# A Nanobody Against HslJ, Swap by Swap

Our target is HslJ, a heat shock protein from Enterobacteriaceae. The site we are studying runs from a short piece of strand, through a methionine-rich loop, into a helical stretch with acidic side chains.

The target sequence: MSSGKVSVKREQLEHHRFVLESVNGKTVTGPELSFGEDMMVSGKMCNQFTGEGKLSDGELKVKNLAMTRMMCADPQLNALDGTLSELFSKGAQVDLTANQLTLATAETTLMYKLADLAH

The starting nanobody: QVQLQESGGGLVQAGGSLRLSCAASGRTSSISVVGWFRKAPGKEREFVAAIDLDGDDIYYADSVKGRFAFSRDNAKNTVYLQMNSLKPEDTAVYYCVANVDYKTPDGTVIFKDYWGQGTQVTVSS

Predicted complex (target, then binder):
Amino acid sequence: MSSGKVSVKREQLEHHRFVLESVNGKTVTGPELSFGEDMMVSGKMCNQFTGEGKLSDGELKVKNLAMTRMMCADPQLNALDGTLSELFSKGAQVDLTANQLTLATAETTLMYKLADLAH
Amino acid sequence: QVQLQESGGGLVQAGGSLRLSCAASGRTSSISVVGWFRKAPGKEREFVAAIDLDGDDIYYADSVKGRFAFSRDNAKNTVYLQMNSLKPEDTAVYYCVANVDYKTPDGTVIFKDYWGQGTQVTVSS
């Protein structure tokens, strides 16, 4: 019988910056995700985004997501705006190790590496 | 929810011109950016041009600046790509792409991309 895992707490995410390493196992370079005061979310895929994070029982949803509106030259990054917005809307399961953040839904797994502290 | 229909592709001699059209239908009020990508054999898809429909900002890939001109007709929900001084390197399937955003009831904005079927442009030397 596995012991119940302790859900990730907001204090473990706040004020940290993460750099995306892969989407469903495929390497990606450039996207970032940061958590600030009160679980404010910011970062980029193709477009820069901000939103209000809500962490509950190991699930992250983001409300009031706002993004810049550009069509990026890299079509992989352009598609990731949609992927991220859907993940944030559905709610993603959050797993955090010492230096790796995973956000997952049934369709999508985003793996981030801890970069440095975010303010 | 958005359908895109390209037209205007074809065969043209180098130095010639073509005008591509992309007509949008469906929930067109949700479209925030419309643009063109192209895919040549043996190459990755590459960006060509786009317009931000809210701000009328038009931007181009360096390889087509000065030769291609983007325009739109809001009454017809149609955008155009005038392609002048065509080169064999411009040979590709050209895709119209629309970025759509909409807000869920909880206030989250969802982005989705819609692609047309593509139109072949062939530039002979």

Numbering runs sequentially along each chain, with no antibody scheme. All the structures here are computer models, and every effect on binding is predicted from them, not measured.

At the start, target Met71 sits among the binder's Val33, Phe37, Phe47, Ala50, Tyr59 and Val97. Target Arg69 forms salt bridges with binder Asp54 and Asp101. The far end of the binder's CDR3 loop lies between target residues 62 to 67 and the helical stretch bearing Asp81, Ser85, Glu86 and Ser89. We build each mutant on the best design so far, which we call the baseline.

## The target's loop and its flanks

Can you tell me whether V34I with D54I gives the target a stronger partner than the baseline? No, the prediction is a weaker one, and we keep the starting design. Binder Val34 only grazes target Met71, while Asp54 in CDR2 pairs with target Arg69. The mutant cannot be placed reliably. Isoleucine cannot form that salt bridge, which is a plausible cause, but the swaps are not tested separately.

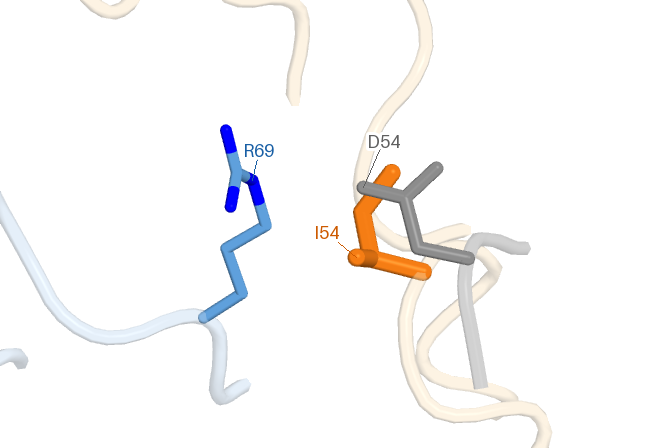
D54I beside target Arg69, with the old side chain in gray, the new one in orange and the target in blue. These views use one predicted model apiece and draw its polar contacts as dashes; the description keeps to bonds found in a majority of the models.

True or false: D52E with V109T boosts the binder's affinity? True, predicted affinity goes up, and both swaps enter the baseline. Binder Asp52 hardly reaches target Arg69, whereas the longer Glu52 rests against target Met70. In CDR3, Val109 only brushes target Leu65 and Ser85; Thr109, similar in shape but carrying a hydroxyl, lies against Leu65 and hydrogen-bonds to its backbone. Either swap could be responsible. The gain comes even though binder Thr108 loses its bond to target Val62, and Ile110 its contact with target Ser85.

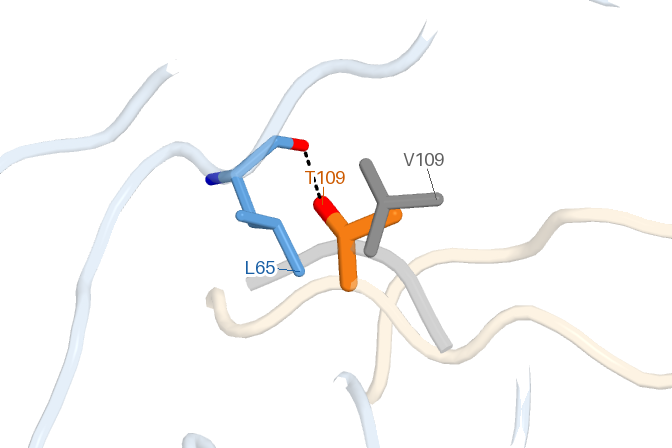
V109T beside target Leu65.

What is your verdict on V97R: a help, a hindrance, or neither? A large predicted hindrance, so we drop it. Binder Val97, at the base of CDR3, touches target Met71, and with arginine there no dependable binding arrangement emerges. A long, charged side chain probably fits badly in the hydrophobic pocket around that methionine.

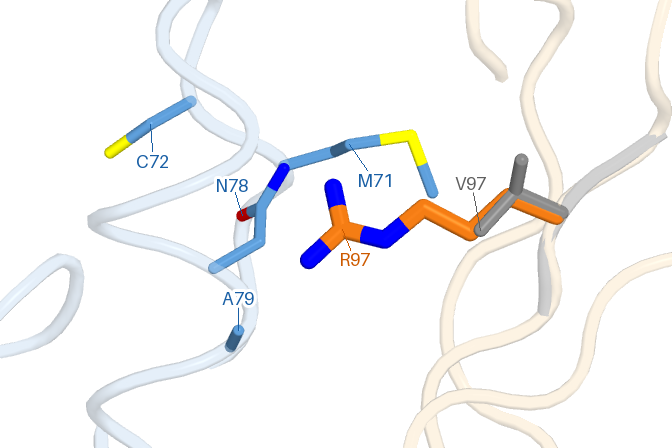
V97R laid onto the baseline's pose, with target Met71, Cys72, Asn78 and Ala79.

Does S32T with Y59F reduce affinity? Yes, computed affinity falls sharply, and neither swap stays. In the baseline, Ser32 of CDR1 leans on target Arg69, and Tyr59 of CDR2 hydrogen-bonds to the backbone of target Met71. The mutant's placement is uncertain. Phenylalanine lacks the hydroxyl for that bond, though threonine's extra methyl could also matter.

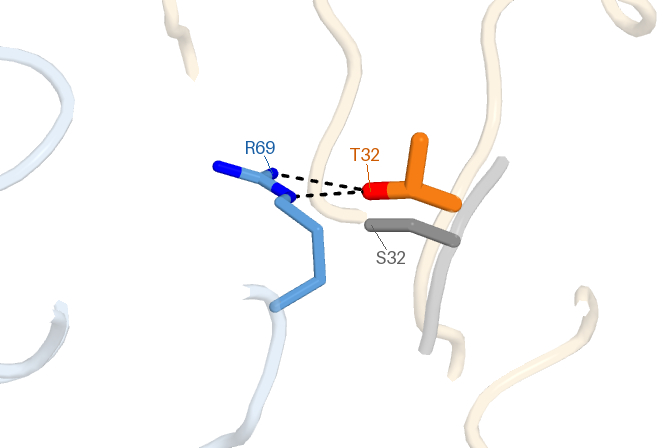
S32T beside target Arg69.

Would T108N tighten or loosen the grip? Tighten it, the model says, and Asn108 joins the baseline. At this CDR3 position, threonine and asparagine both touch target Ser89 and hydrogen-bond to it. An amide offers more ways to hydrogen-bond with nearby backbone, but the unchanged contacts do not explain the gain.

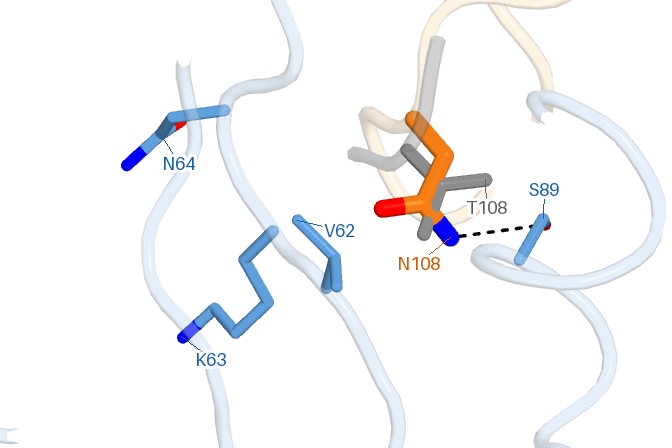
T108N with target Val62, Lys63, Asn64 and Ser89.

## Around the target's Met71 and Arg69

Would a mutant with Y59F and V97I bind better or worse than the baseline? Far worse, by prediction, so we set it aside. Binder Ile97 still meets target Met71, as valine does, but Phe59 loses the backbone bond and finds no lasting contact. The salt bridge from binder Asp101 to target Arg69 also goes, and binder Asn108 shifts its bonding from target Ser89 to the backbone of Val62 and Asn64. This pair alone cannot tell us which swap to blame.

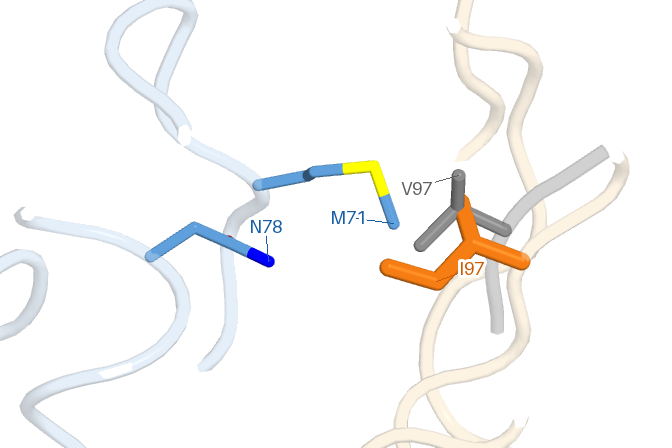
V97I with target Met71 and Asn78.

Does D101R give the target a stronger partner? No, a much weaker one is predicted, and Asp101 stays. This CDR3 aspartate forms a salt bridge with target Arg69, while the mutant has no convincing bound position. Putting a positive charge opposite another probably turns attraction into repulsion.

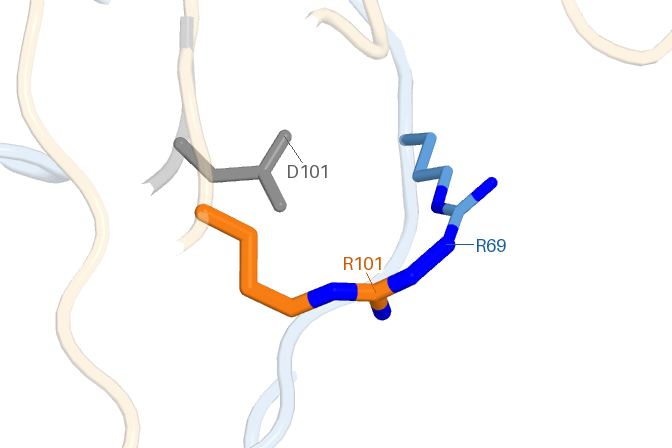
D101R beside target Arg69.

True or false: Y59S with V97L raises affinity? False; predicted affinity goes down, and the baseline stands. Binder Leu97 keeps the contact with target Met71, but Ser59 makes no steady contact, presumably because its hydroxyl cannot reach as far as tyrosine's. Binder Phe37 also leaves target Ala73, and Asn108 again trades target Ser89 for backbone bonds. Either swap may contribute.

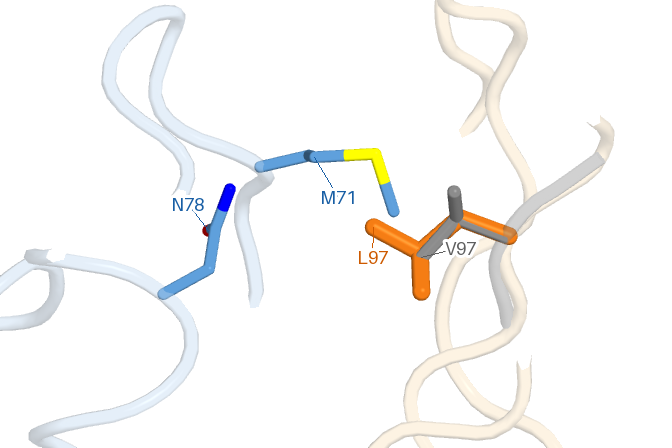
V97L with target Met71 and Asn78.

Is N99Q a help, a hindrance, or neither? A serious hindrance in the model, so we discard it. Asn99 in the baseline's CDR3 hydrogen-bonds to the backbone of target Met70, whereas Gln99 simply lies against target Met71. Binder Val33, Asn108 and Trp115 lose contact with target Met70, Ser89 and Pro75, respectively. The likely trouble is giving up a polar interaction without gaining another.

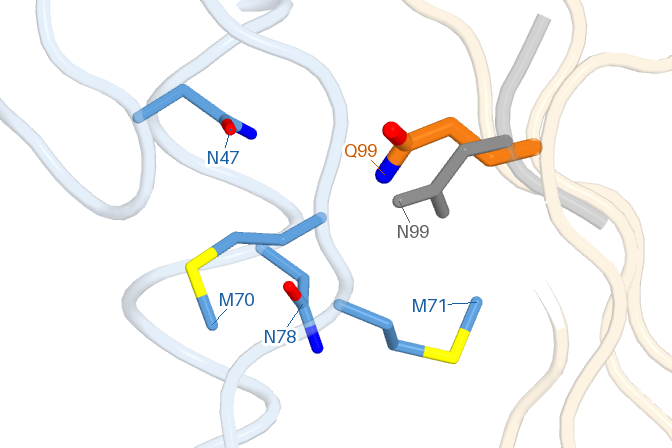
N99Q with target Asn47, Met70, Met71 and Asn78.

Does V33I lower affinity? Yes, modelled affinity decreases, and we keep valine. Both side chains, sitting in CDR1, touch target Arg69, Met70 and Met71. The differences lie elsewhere: binder Ser32 loses target Arg69, binder Phe111 exchanges target Asp81 for Arg69, and binder Asn108 changes bonding partners. Perhaps the added bulk nudges a snug interface out of place.

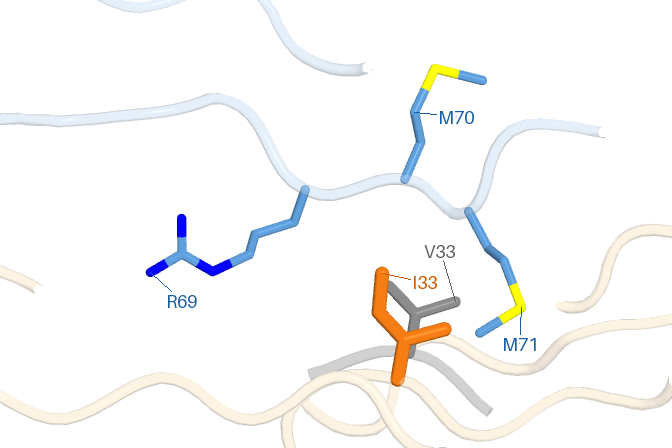
V33I with target Arg69, Met70 and Met71.

Would Y59F on its own tighten or loosen the grip? Loosen it greatly, according to the prediction, so tyrosine stays. Binder Tyr59 bonds to the backbone of target Met71, while Phe59 holds no consistent contact. Only the hydroxyl has been removed, which makes this our cleanest evidence that it matters. Its loss could also account for both earlier mutants containing Y59F.

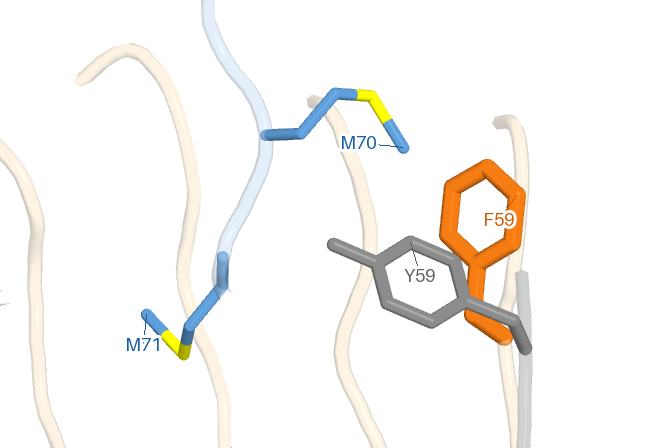
Y59F with target Met70 and Met71.

## The helical face and the neighbouring pocket

Would the I110Q mutant bind better or worse than the baseline? Much worse is the prediction, and we leave it behind. Ile110 in CDR3 rests against target Glu86, while Gln110 meets target Ser85. Next door, binder Phe111 loses its packing and backbone hydrogen bond with that serine, although binder Asp106 and Asn108 gain contacts along target residues 62 to 64. The branched, hydrophobic isoleucine may help seat this part of CDR3 on the helix.

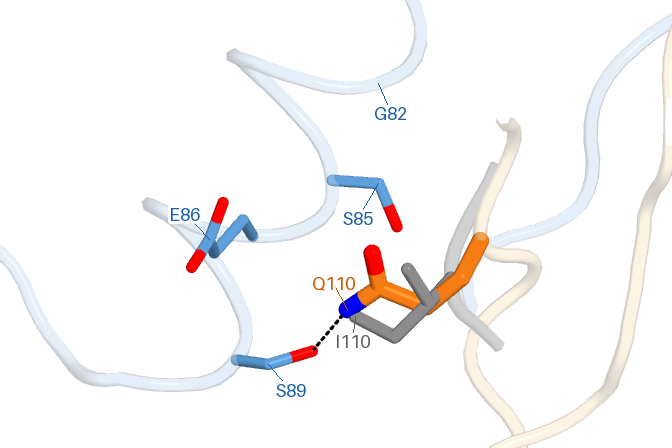
I110Q with target Gly82, Ser85, Glu86 and Ser89.

Can you judge whether V34H with F111D makes a stronger partner? No, it makes a far weaker one in the model, and neither swap is kept. Binder Val34 scarcely meets target Met71, but Phe111 spreads across target Met67, Asp81 and Ser85. The mutant yields no trustworthy arrangement. Aspartate removes the ring and brings a negative charge near target Asp81, a likely penalty, though histidine may do its own harm.

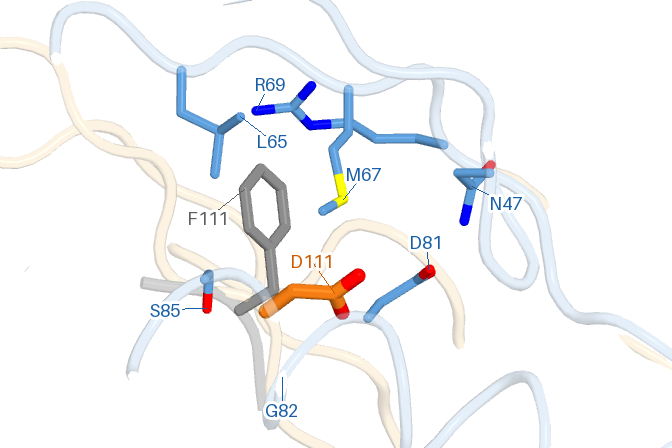
F111D laid onto the baseline's pose, with target residues including Met67, Arg69, Asp81 and Ser85.

True or false: A50W with I110T improves affinity? False; computed affinity drops steeply, and the baseline is unchanged. Binder Ala50 touches target Met71 and Ile110 touches target Glu86, but the mutant's contacts cannot be assigned with confidence. Tryptophan may fill the space the methionine needs, and threonine offers the helix less hydrophobic surface. We cannot separate those effects.

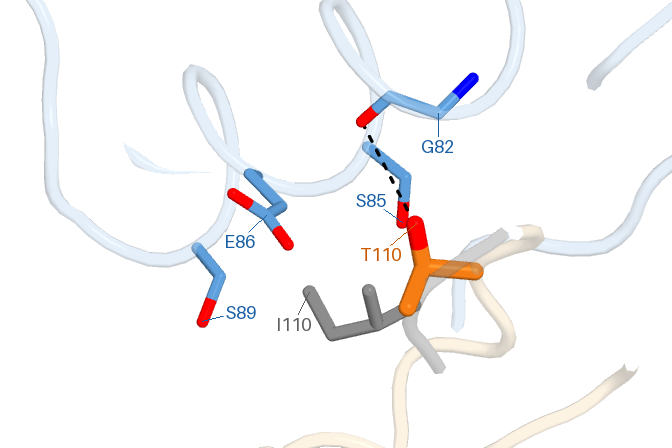
I110T with target Gly82, Ser85, Glu86 and Ser89.

What would you call G35R with Y59W: a help, a hindrance, or neither? A major predicted hindrance, so both are dropped. Gly35 in CDR1 lies just within reach of target Met71, whose backbone accepts the bond from binder Tyr59. No reliable complex emerges for the mutant. Arginine probably crowds the pocket, tryptophan lacks tyrosine's hydroxyl, and either might be enough.

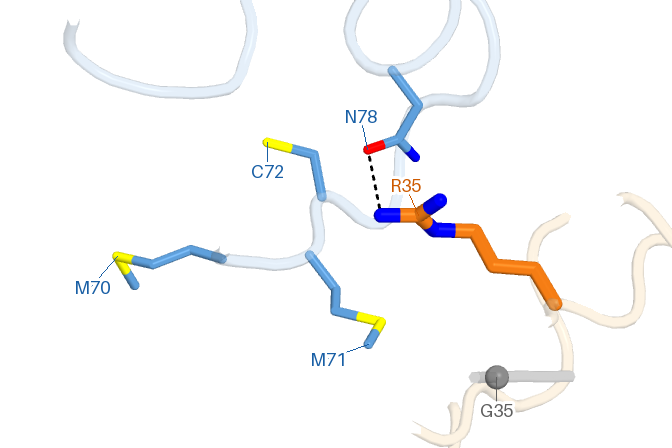
G35R with target Met70, Met71, Cys72 and Asn78.

Does N99K reduce affinity? No, predicted affinity rises greatly, and Lys99 enters the baseline. In place of asparagine's bond to the backbone of target Met70, the lysine bonds to the backbone of target Asn78 and forms a salt bridge with target Asp81. Binder Asp106 and Asn108 gain contacts along target residues 62 to 64, while Phe37, Asn108 and Phe111 each give up some packing. Recall that glutamine also lengthens this side chain and fares badly. The benefit probably comes from a positive charge that can reach the acidic helix.

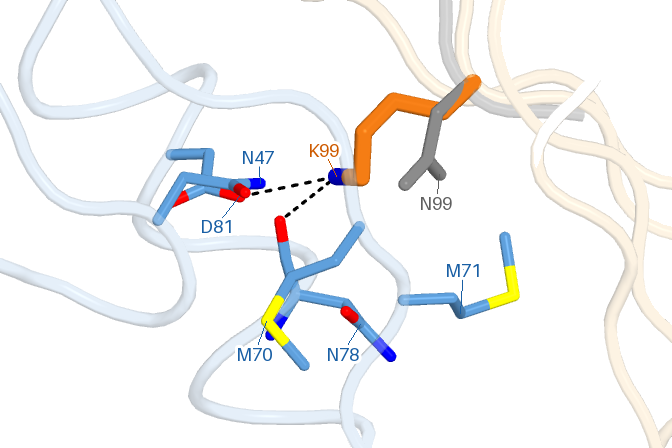
N99K with target Asn47, Met70, Met71, Asn78 and Asp81.

Would V33T tighten or loosen the grip? We expect it to loosen, so Val33 remains. Valine touches target Arg69, Met70 and Met71; threonine keeps the Met71 contact and hydrogen-bonds to the backbone of Arg69. Binder Phe47, Tyr59 and Lys99 gain packing, but Lys99 loses its bond to target Asn78, and binder Asp106 lets go of target Lys63 and Asn64. The new hydrogen bond apparently does not repay those losses.

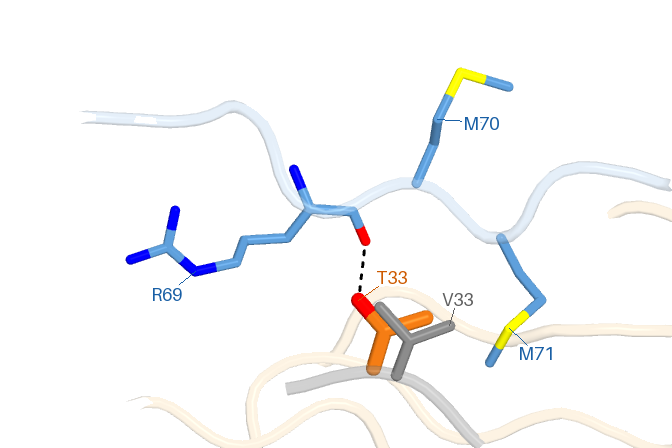
V33T with target Arg69, Met70 and Met71.

## The whole interface

The best design carries D52E, N99K, T108N and V109T. It is predicted to bind far better than the start, and its interface is modelled with confidence.

Its sequence: QVQLQESGGGLVQAGGSLRLSCAASGRTSSISVVGWFRKAPGKEREFVAAIELDGDDIYYADSVKGRFAFSRDNAKNTVYLQMNSLKPEDTAVYYCVAKVDYKTPDGNTIFKDYWGQGTQVTVSS

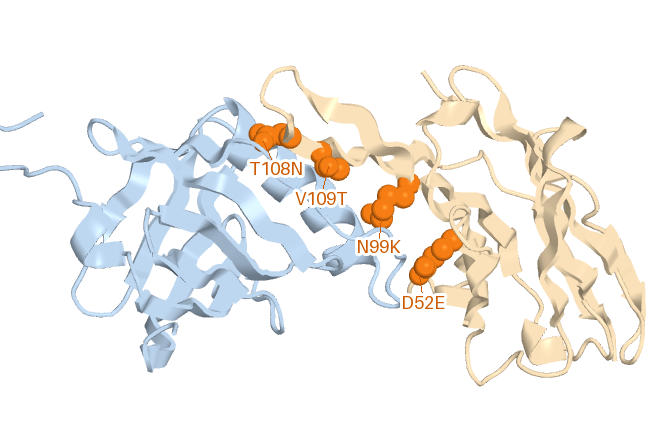
The final complex, with the target in pale blue, the binder in pale orange and the side chains that differ from the start as orange spheres.

So what does this target want? The predictions favor a hydrophobic pocket for its Met71, lined by binder Val33, Phe37, Ala50 and Val97, with valine preferred at 33 over both a larger and a more polar side chain. They also favor tyrosine at binder position 59, although its backbone bond is not among the final model's steady contacts.

Around that pocket, they favor matched charges: binder Asp101 for target Arg69, and binder Lys99 for target Asp81. Further along CDR3, they favor polar Asn108 and Thr109 bonding to the target's exposed backbone, then hydrophobic Ile110 and aromatic Phe111 against the helical face. Thr109 shares its evidence with binder Glu52, which rests against target Met70.

They argue against crowding the pocket with arginine or tryptophan, placing like charges face to face, and giving up a polar contact with nothing to replace it.